Substitutions in a minibinder against ribosome maturation factor RimM

The starting design is a helical minibinder of 91 residues, modelled against strands and loops of the ribosome maturation factor RimM.

Target sequence: MSPSIECDVNKQDDNSEGSSVKDEPCFICIGKIHRTHGVQGEVVFLPMTDFPERIRRGKKVLIGEEHIPAVVKSVREKPPFLLIRFDQYSDETQIEWAKNKFVYVSIHDLPNLPDGEYYFHQLIGLDVVSPENNHIGILRDILETGANDVYVIQCENGKEELVPAIPQFVQEILIEEKKIVIKMPEWI

Starting design: SLRELAREFRELQRGYSPEELEALNRNEEFFRDFARDFAERYAARRGSESAEELLRRFEAIMRKFRRQYGESPDGLAIAAVLFLQALRENQ

Predicted starting complex, target first:
Amino acid sequence: MSPSIECDVNKQDDNSEGSSVKDEPCFICIGKIHRTHGVQGEVVFLPMTDFPERIRRGKKVLIGEEHIPAVVKSVREKPPFLLIRFDQYSDETQIEWAKNKFVYVSIHDLPNLPDGEYYFHQLIGLDVVSPENNHIGILRDILETGANDVYVIQCENGKEELVPAIPQFVQEILIEEKKIVIKMPEWI
Amino acid sequence: SLRELAREFRELQRGYSPEELEALNRNEEFFRDFARDFAERYAARRGSESAEELLRRFEAIMRKFRRQYGESPDGLAIAAVLFLQALRENQ
């Protein structure tokens, strides 16, 4: 399963009459709990983040669609899985409810980035326009390759195009306008 | 999947020093060596296409890129896109 940002999945409809449009909280899926492991409350966790090393003791996470808070107590590697315990749960019975649940982090618990740097959740979903302001498509995904990211653009013609995230191609990121200016490479 | 290929591309880079990775921006022969290493790893996992055929595709795309954009200071980022593009088209 591809990692995805879970901004606004069914979060927009909470309005009663007379309510103004509200900003929705965004959560980032970092993986899935498959099953329990042992008797001390470990779970078998499949990371769905490109940065699984950031899942360590003290990390605040949210389990399931109800976003139940938990704090990582310990992590052991068992590739391709991690074995995770949480402070709140000390045996199999206490954590069994979490089987098959996705695990998230809140965007509000992320550190601020320096100017000109952005989290993937800030970028995914932006309208992609050319330098001439013609609509190209939507930024659908970002692939990490170790040097520069590769943007996956879902174009209006139904094709996915790949663009390296370097200044030659990614010319402006206009978060307030919810768009990104990309000079599309001419691939053959 | 593209995400799996991107992960393999990241893993290959860990076998190179920072100086070697910087050479991708300046040295076509080193770029070719790097591209061959990745193509061989991919071909060995898939068994459906030789590393030589993949490398020829990478070279053809790179020649068109250089004609159009000149020398790029971001050779590794360009290489990643070219590899992902070429492999996607082969699927």

Helix 5 of the binder lies across the site, setting Val81 among the target's Val150, Leu162, Pro164 and Trp187. From helix 4, Phe65 and Tyr69 rest against target Phe169. Helix 1 follows the target from Asp141 to Gly146, with binder Arg10 and Gln13 hydrogen bonding to its backbone. All structures and effects here come from comparing computer predictions, not from measurement. Each design is made from, and judged against, the best one so far, called the parent sequence.

1. What does Glu49→Phe do in a loop of the binder? Prediction: Computed binding goes up, and this becomes the parent sequence. Neither side chain keeps in touch with RimM. Elsewhere, binder Ile61 meets target Trp187, and binder Lys64 takes over from Gln68 and Tyr69 in hydrogen bonding to target Glu186. The contacts do not show how the loop substitution brings this about.

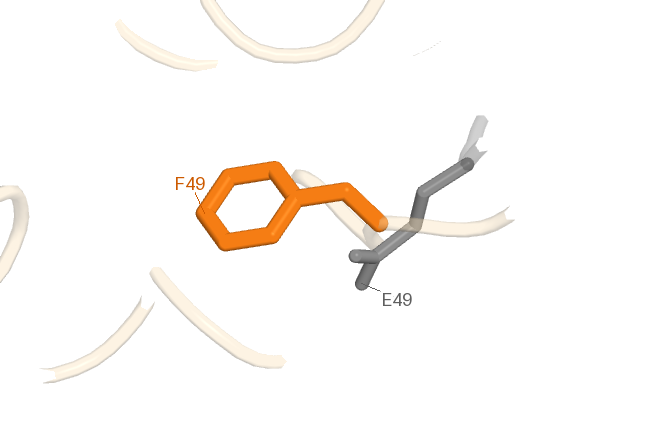
Glu49→Phe, with the old side chain gray and the new one orange; target residues, blue in other close-ups, are too distant to appear. In every panel, a dashed line is a polar contact in that particular model; the text counts only contacts that most of the models share.

2. How does Asn25→Arg in helix 2 fare? Prediction: The modelled interface improves, and the substitution is kept. Asparagine has no lasting partner, whereas arginine just grazes the target loop at Gly146, Ala147 and Asn148. Its greater length probably brings a polar group within reach of this loop.

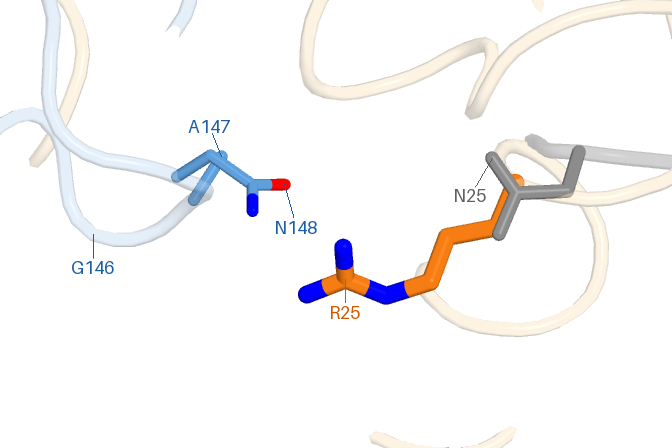
Asn25→Arg beside target Gly146, Ala147 and Asn148.

3. What follows from Ile78→Phe in helix 5? Prediction: The design is expected to be a weaker binder, so Ile78 stays. Isoleucine sits against target Phe169 and Trp187, and phenylalanine adds Pro164 and Ile166 to these. However, binder Lys64 loses its hydrogen bond to the backbone of target Glu186, and binder Ile61 leaves target Ile188. The ring may gain its contacts by displacing helix 4.

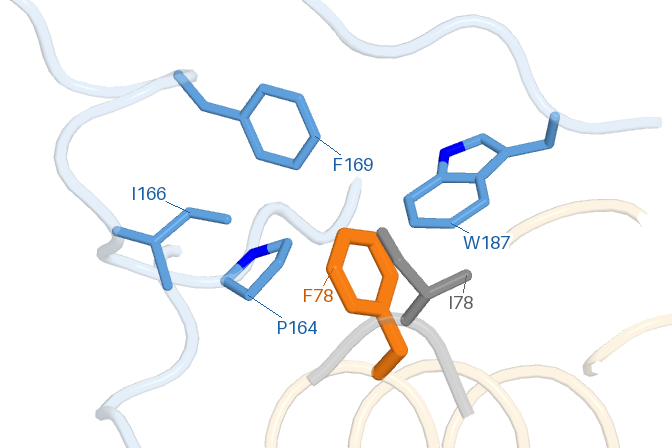
Ile78→Phe among target Pro164, Ile166, Phe169 and Trp187.

4. How does the middle of helix 5 respond to Val81→Leu? Prediction: Computed binding goes down. Valine touches target Val150, Pro164 and Trp187; leucine keeps Pro164 but trades the others for Leu162 and Ile188. The hydrogen bond from binder Lys64 also disappears. Both side chains are hydrophobic, which suggests that shape is what favors the compact valine.

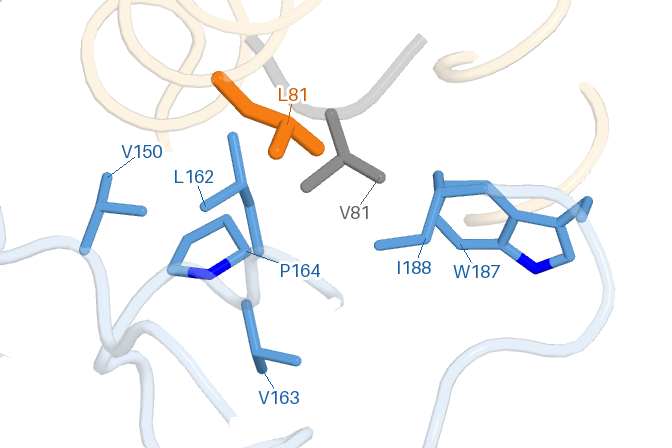
Val81→Leu with target Val150, Leu162, Pro164, Trp187 and Ile188.

5. What is the effect of Lys64→Met in helix 4? Prediction: The substitution is predicted to be strongly deleterious. Lysine forms both a salt bridge and a backbone hydrogen bond with target Glu186. Methionine lies against target Glu186 and Trp187 but can supply neither interaction. Losing this polar attachment is the likely cost, even though binder Gln68 picks up a hydrogen bond to the same glutamate.

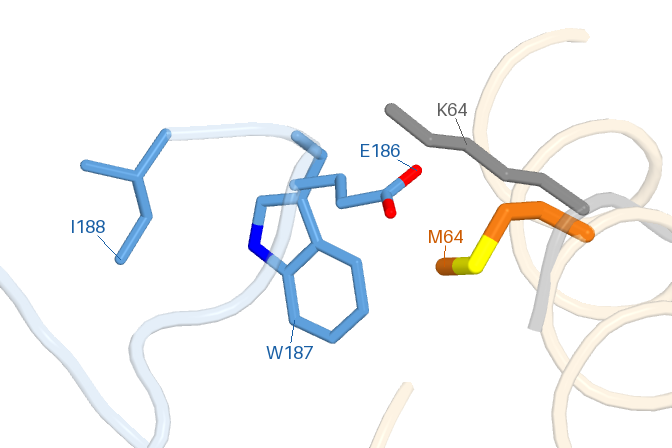
Lys64→Met next to target Glu186, Trp187 and Ile188.

6. Where does Ala80→His in helix 5 leave the design? Prediction: It comes out far behind the parent sequence. The alanine methyl group rests on target Thr145, while histidine contacts Ala147 instead, and binder Ile61 loses target Trp187 and Ile188. There seems to be too little room for a ring unless the binder shifts.

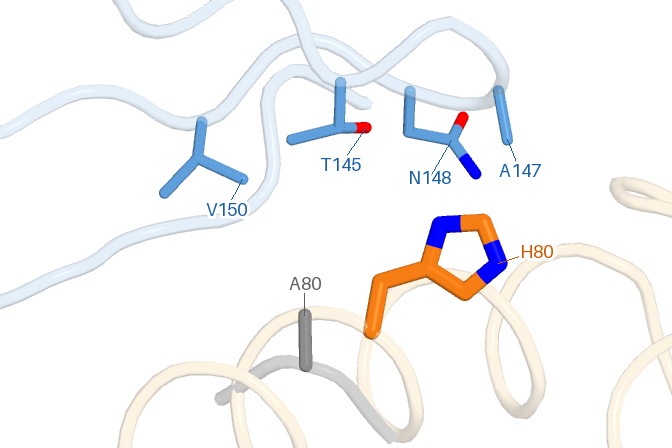
Ala80→His facing target Thr145, Ala147, Asn148 and Val150.

7. And Ala80→Pro at the same position? Prediction: The modelled interface deteriorates sharply, and Ala80 remains. The binder can no longer be placed reliably, so nothing can be said about what replaces the contact with target Thr145. Proline lacks the backbone NH that a helix needs and may distort helix 5.

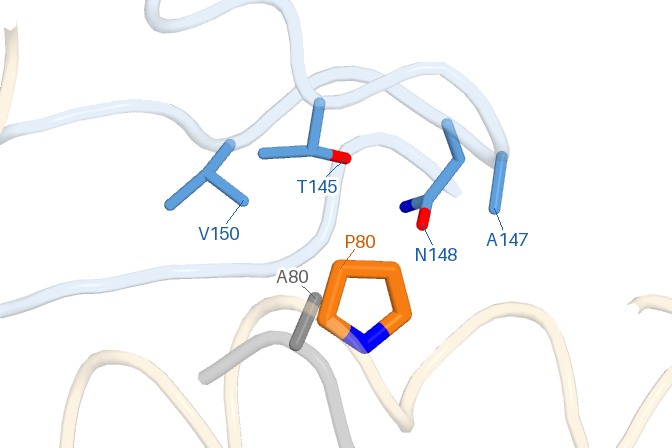
Ala80→Pro with target Thr145, Ala147, Asn148 and Val150.

8. What happens with Gln13→Tyr in helix 1? Prediction: Computed binding falls. Glutamine hydrogen bonds to the backbone of target Thr145 and touches Gly146. Tyrosine leans on target Gly146 and Ala147 without that bond. Exposed loop backbone appears better served by an amide partner than by added aromatic surface.

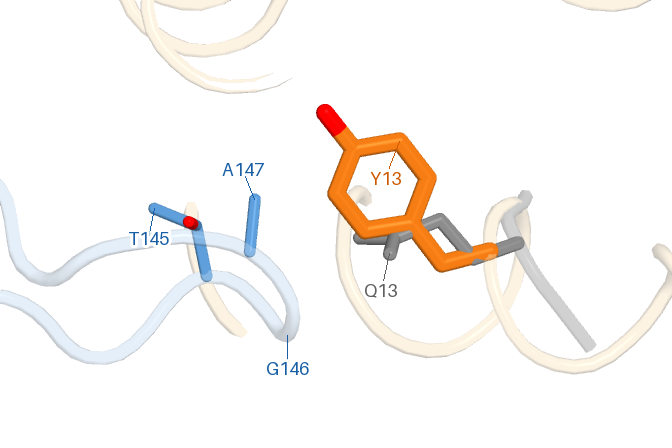
Gln13→Tyr along target Thr145, Gly146 and Ala147.

9. How does Arg10→Asn, a turn earlier in helix 1, compare? Prediction: A weaker binder is expected. Asparagine preserves the hydrogen bond to the backbone of target Glu144 and the contact with Thr145, but gives up arginine's packing against Glu144 and Gly146. The long side chain probably contributes by covering the loop as well as bonding to it.

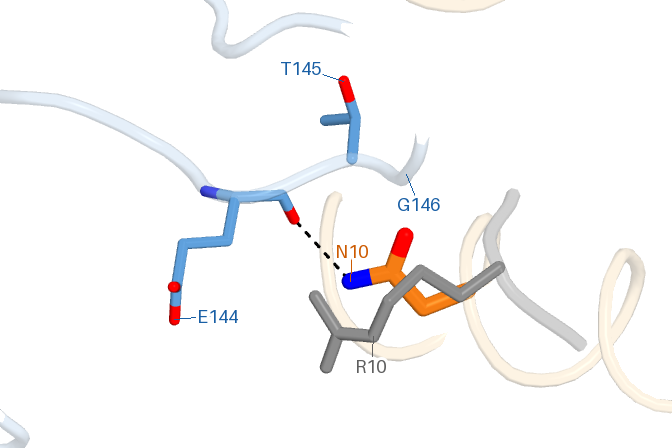
Arg10→Asn beside target Glu144, Thr145 and Gly146.

10. What does Arg88→Glu do near the end of helix 5? Prediction: Computed binding drops steeply. In the parent sequence, arginine lies against target Leu162, whereas glutamate finds no stable partner. With target Glu160 and Glu161 in this stretch, charge repulsion is a plausible cause. Binder Lys64 and Tyr69 lose contacts too.

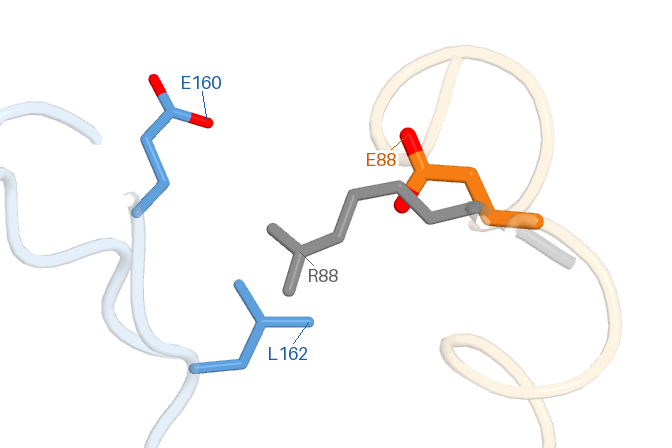
Arg88→Glu near target Glu160 and Leu162.

11. What comes of combining Arg46→Phe/Ala80→Asp/Ala86→Phe? Prediction: The set is predicted to be highly deleterious, and none of it is kept. Binder positions 46, in a loop, and 86, in helix 5, have no persistent target contact before or after. Asp80 stays against target Thr145 and adds a hydrogen bond to it. Burying a charge there may cost more than the bond returns, but the three effects cannot be separated.

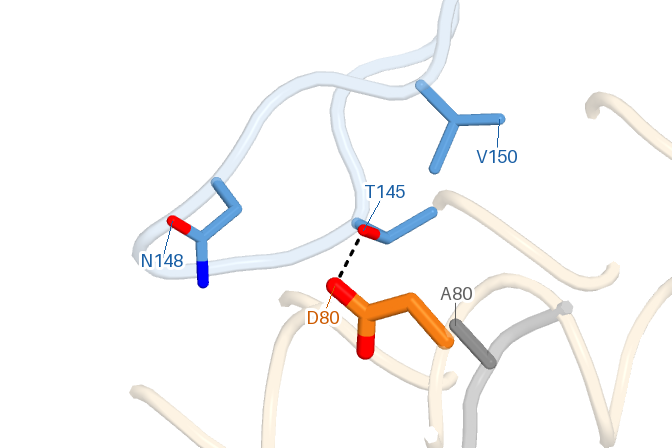
Ala80→Asp with target Thr145, Asn148 and Val150.

12. How does Ala6→Met/Leu76→Ile/Ala77→Phe turn out? Prediction: The modelled interface deteriorates severely. In the parent sequence, Ala6 of helix 1 skims target Leu143 to Thr145, while Leu76 and Ala77 of helix 5 meet target Ala147 and Asn148 respectively. The new design has no dependable placement. Crowding at the former alanines is a reasonable guess, though no single substitution can be blamed.

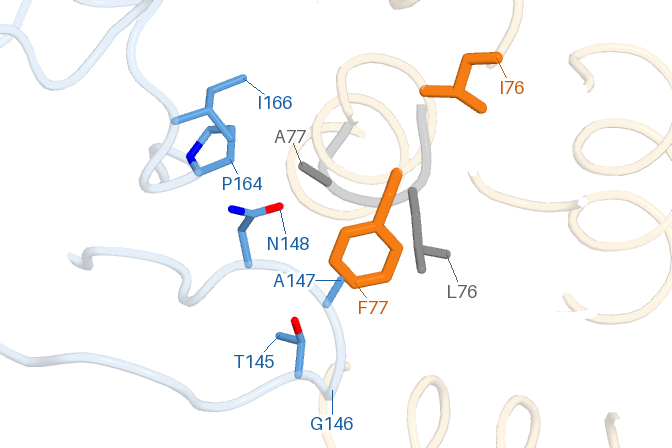
Leu76→Ile/Ala77→Phe laid onto the pose of the parent sequence, with target Thr145 to Asn148, Pro164 and Ile166.

13. What is the result of Leu24→Val/Tyr42→Ile/Gln85→Arg? Prediction: This design is expected to be a stronger binder, and all three substitutions enter the parent sequence. Binder positions 24 and 42, in helices 2 and 3, hold no regular contact in either form. In helix 5, Gln85 only brushes target Leu162 and Trp187, whereas arginine forms a salt bridge with target Glu161 and lies against Trp187. That pairing is the most visible explanation, although it is not tested alone.

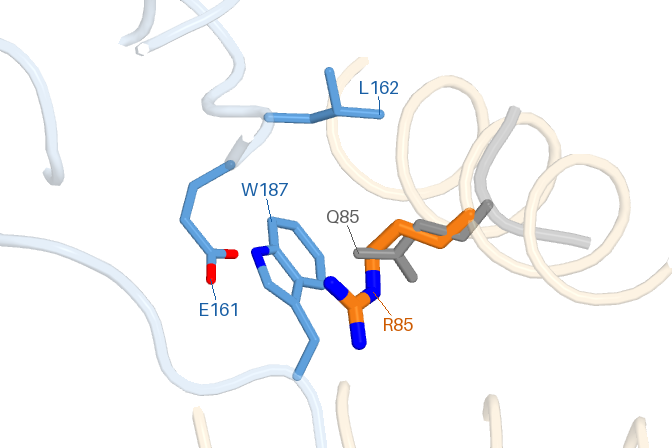
Gln85→Arg with target Glu161, Leu162 and Trp187.

14. Back in helix 4, what does Lys64→Gln do? Prediction: It is predicted to be neutral, and lysine is retained. In the current parent sequence, lysine's steady contact is the hydrogen bond to the backbone of target Glu186, which glutamine also makes. Taken with the methionine result, this suggests that donating a hydrogen bond matters more here than carrying a charge.

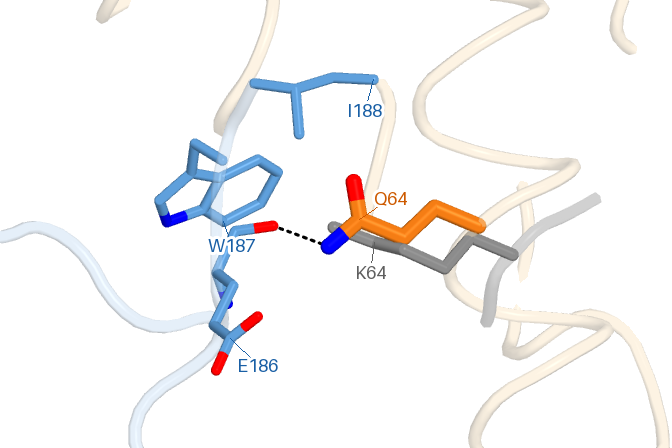
Lys64→Gln next to target Glu186, Trp187 and Ile188.

15. How does helix 5 take Ala77→Thr? Prediction: The design comes out far behind. Threonine keeps alanine's contact with target Asn148, adds a hydrogen bond to it and reaches Pro164. Meanwhile binder Arg25 loses the hydrogen bond it now makes to that asparagine, and binder Leu2 parts from target Leu162. A branched side chain may be too bulky for this close approach, and threonine also favors helices less than alanine does.

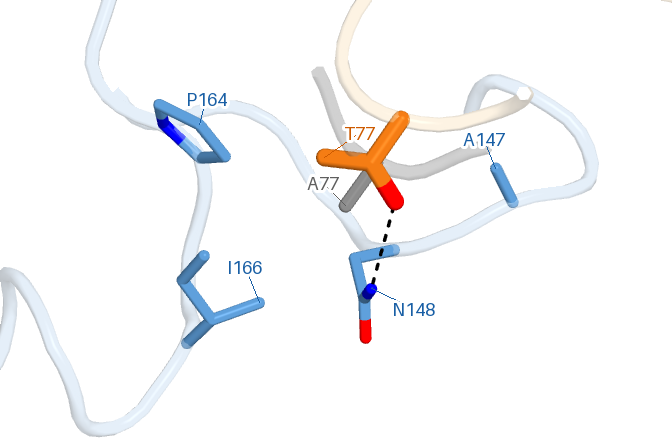
Ala77→Thr among target Ala147, Asn148, Pro164 and Ile166.

16. What about Arg25→Ser in helix 2? Prediction: Computed binding goes down, so arginine stays. Its hydrogen bond to target Asn148 vanishes, and serine makes no lasting contact in its place. Like the original asparagine at this position, serine is presumably too short to span the gap.

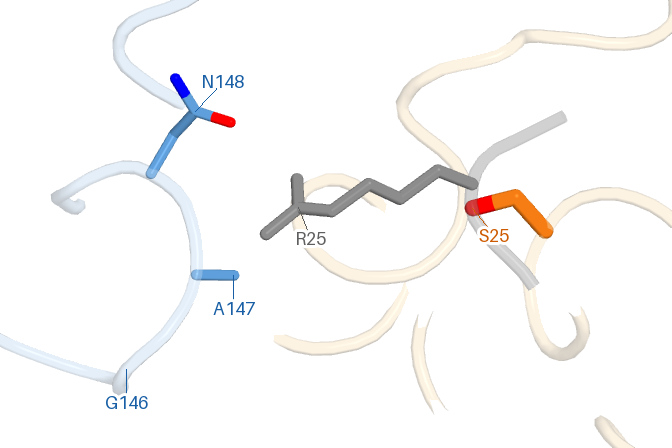
Arg25→Ser with target Gly146, Ala147 and Asn148.

17. How does Arg3→Lys at the start of helix 1 fare? Prediction: Computed binding is essentially unchanged, and the parent sequence stands. Arginine forms a salt bridge with target Asp141, while lysine merely grazes Leu143. This bridge seems to contribute little, as is common for ion pairs at the edge of an interface.

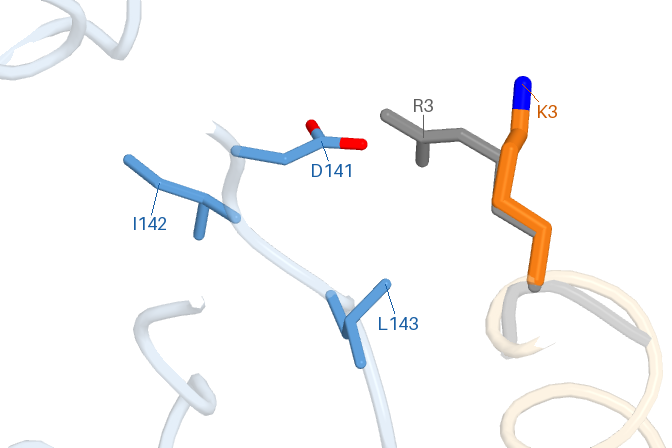
Arg3→Lys near target Asp141, Ile142 and Leu143.

18. What follows from Phe9→Thr/Leu84→Met/Arg88→Asn? Prediction: A much weaker binder is expected, and the set is dropped. In helix 1, threonine still touches target Thr145, as phenylalanine does. In helix 5, Met84 keeps target Val150 but exchanges Leu162 for Thr145, and Asn88 loses arginine's hydrogen bond to the backbone of target Glu160. A cost for removing Arg88 would agree with design 10, but the other substitutions may share responsibility.

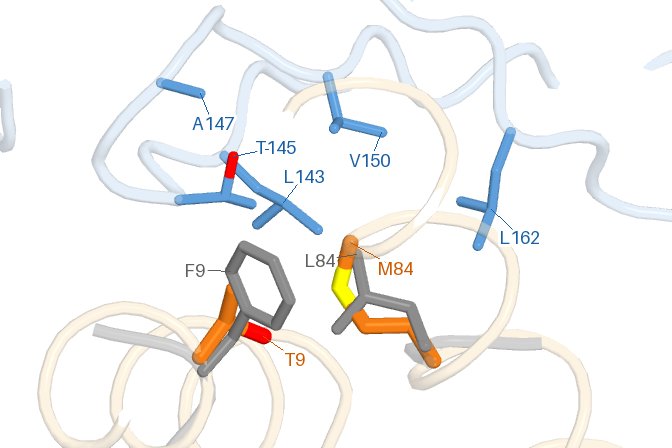
Phe9→Thr/Leu84→Met with target Leu143, Thr145, Ala147, Val150 and Leu162.

The best overall is design 13, which comes out far ahead of the starting design in the prediction and has a confidently modelled interface. It carries Leu24→Val/Asn25→Arg/Tyr42→Ile/Glu49→Phe/Gln85→Arg.

Final design: SLRELAREFRELQRGYSPEELEAVRRNEEFFRDFARDFAERIAARRGSFSAEELLRRFEAIMRKFRRQYGESPDGLAIAAVLFLRALRENQ

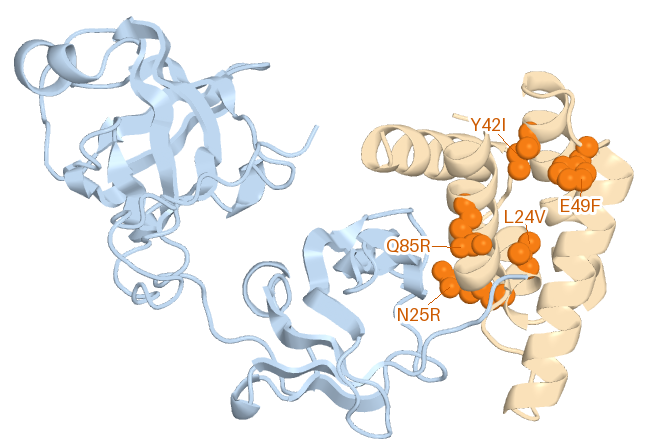
The final complex, with the target pale blue, the binder pale orange and side chains that differ from the start as orange spheres.

For RimM, the predictions favor a closely fitted hydrophobic center. Binder Ile61, Phe65, Ile78, Val81 and Leu82 gather around target Trp187, while binder Val81 and Leu84 cover target Val150 and Leu162. Isoleucine at 78 and valine at 81 are preferred to the larger residues tried. Alanine is favored at binder positions 77 and 80, where helix 5 passes the target loop from Thr145 to Asn148.

Around this center, the predictions favor long side chains that donate hydrogen bonds: binder Arg10 and Gln13 to the backbone of target Glu144 and Thr145, binder Arg25 to target Asn148, and lysine or glutamine at 64 to the backbone of target Glu186. Arginines at binder positions 85 and 88 appear to suit the acidic strand bearing target Glu160 and Glu161, though the evidence for 85 comes from a combined design. Position 3 accepts lysine, and binder Phe49 helps for reasons that remain unclear. The changes to avoid are extra bulk on the close-fitting face of helix 5, proline within that helix, a negative charge at 88, and trading a backbone hydrogen bond for nonpolar contact.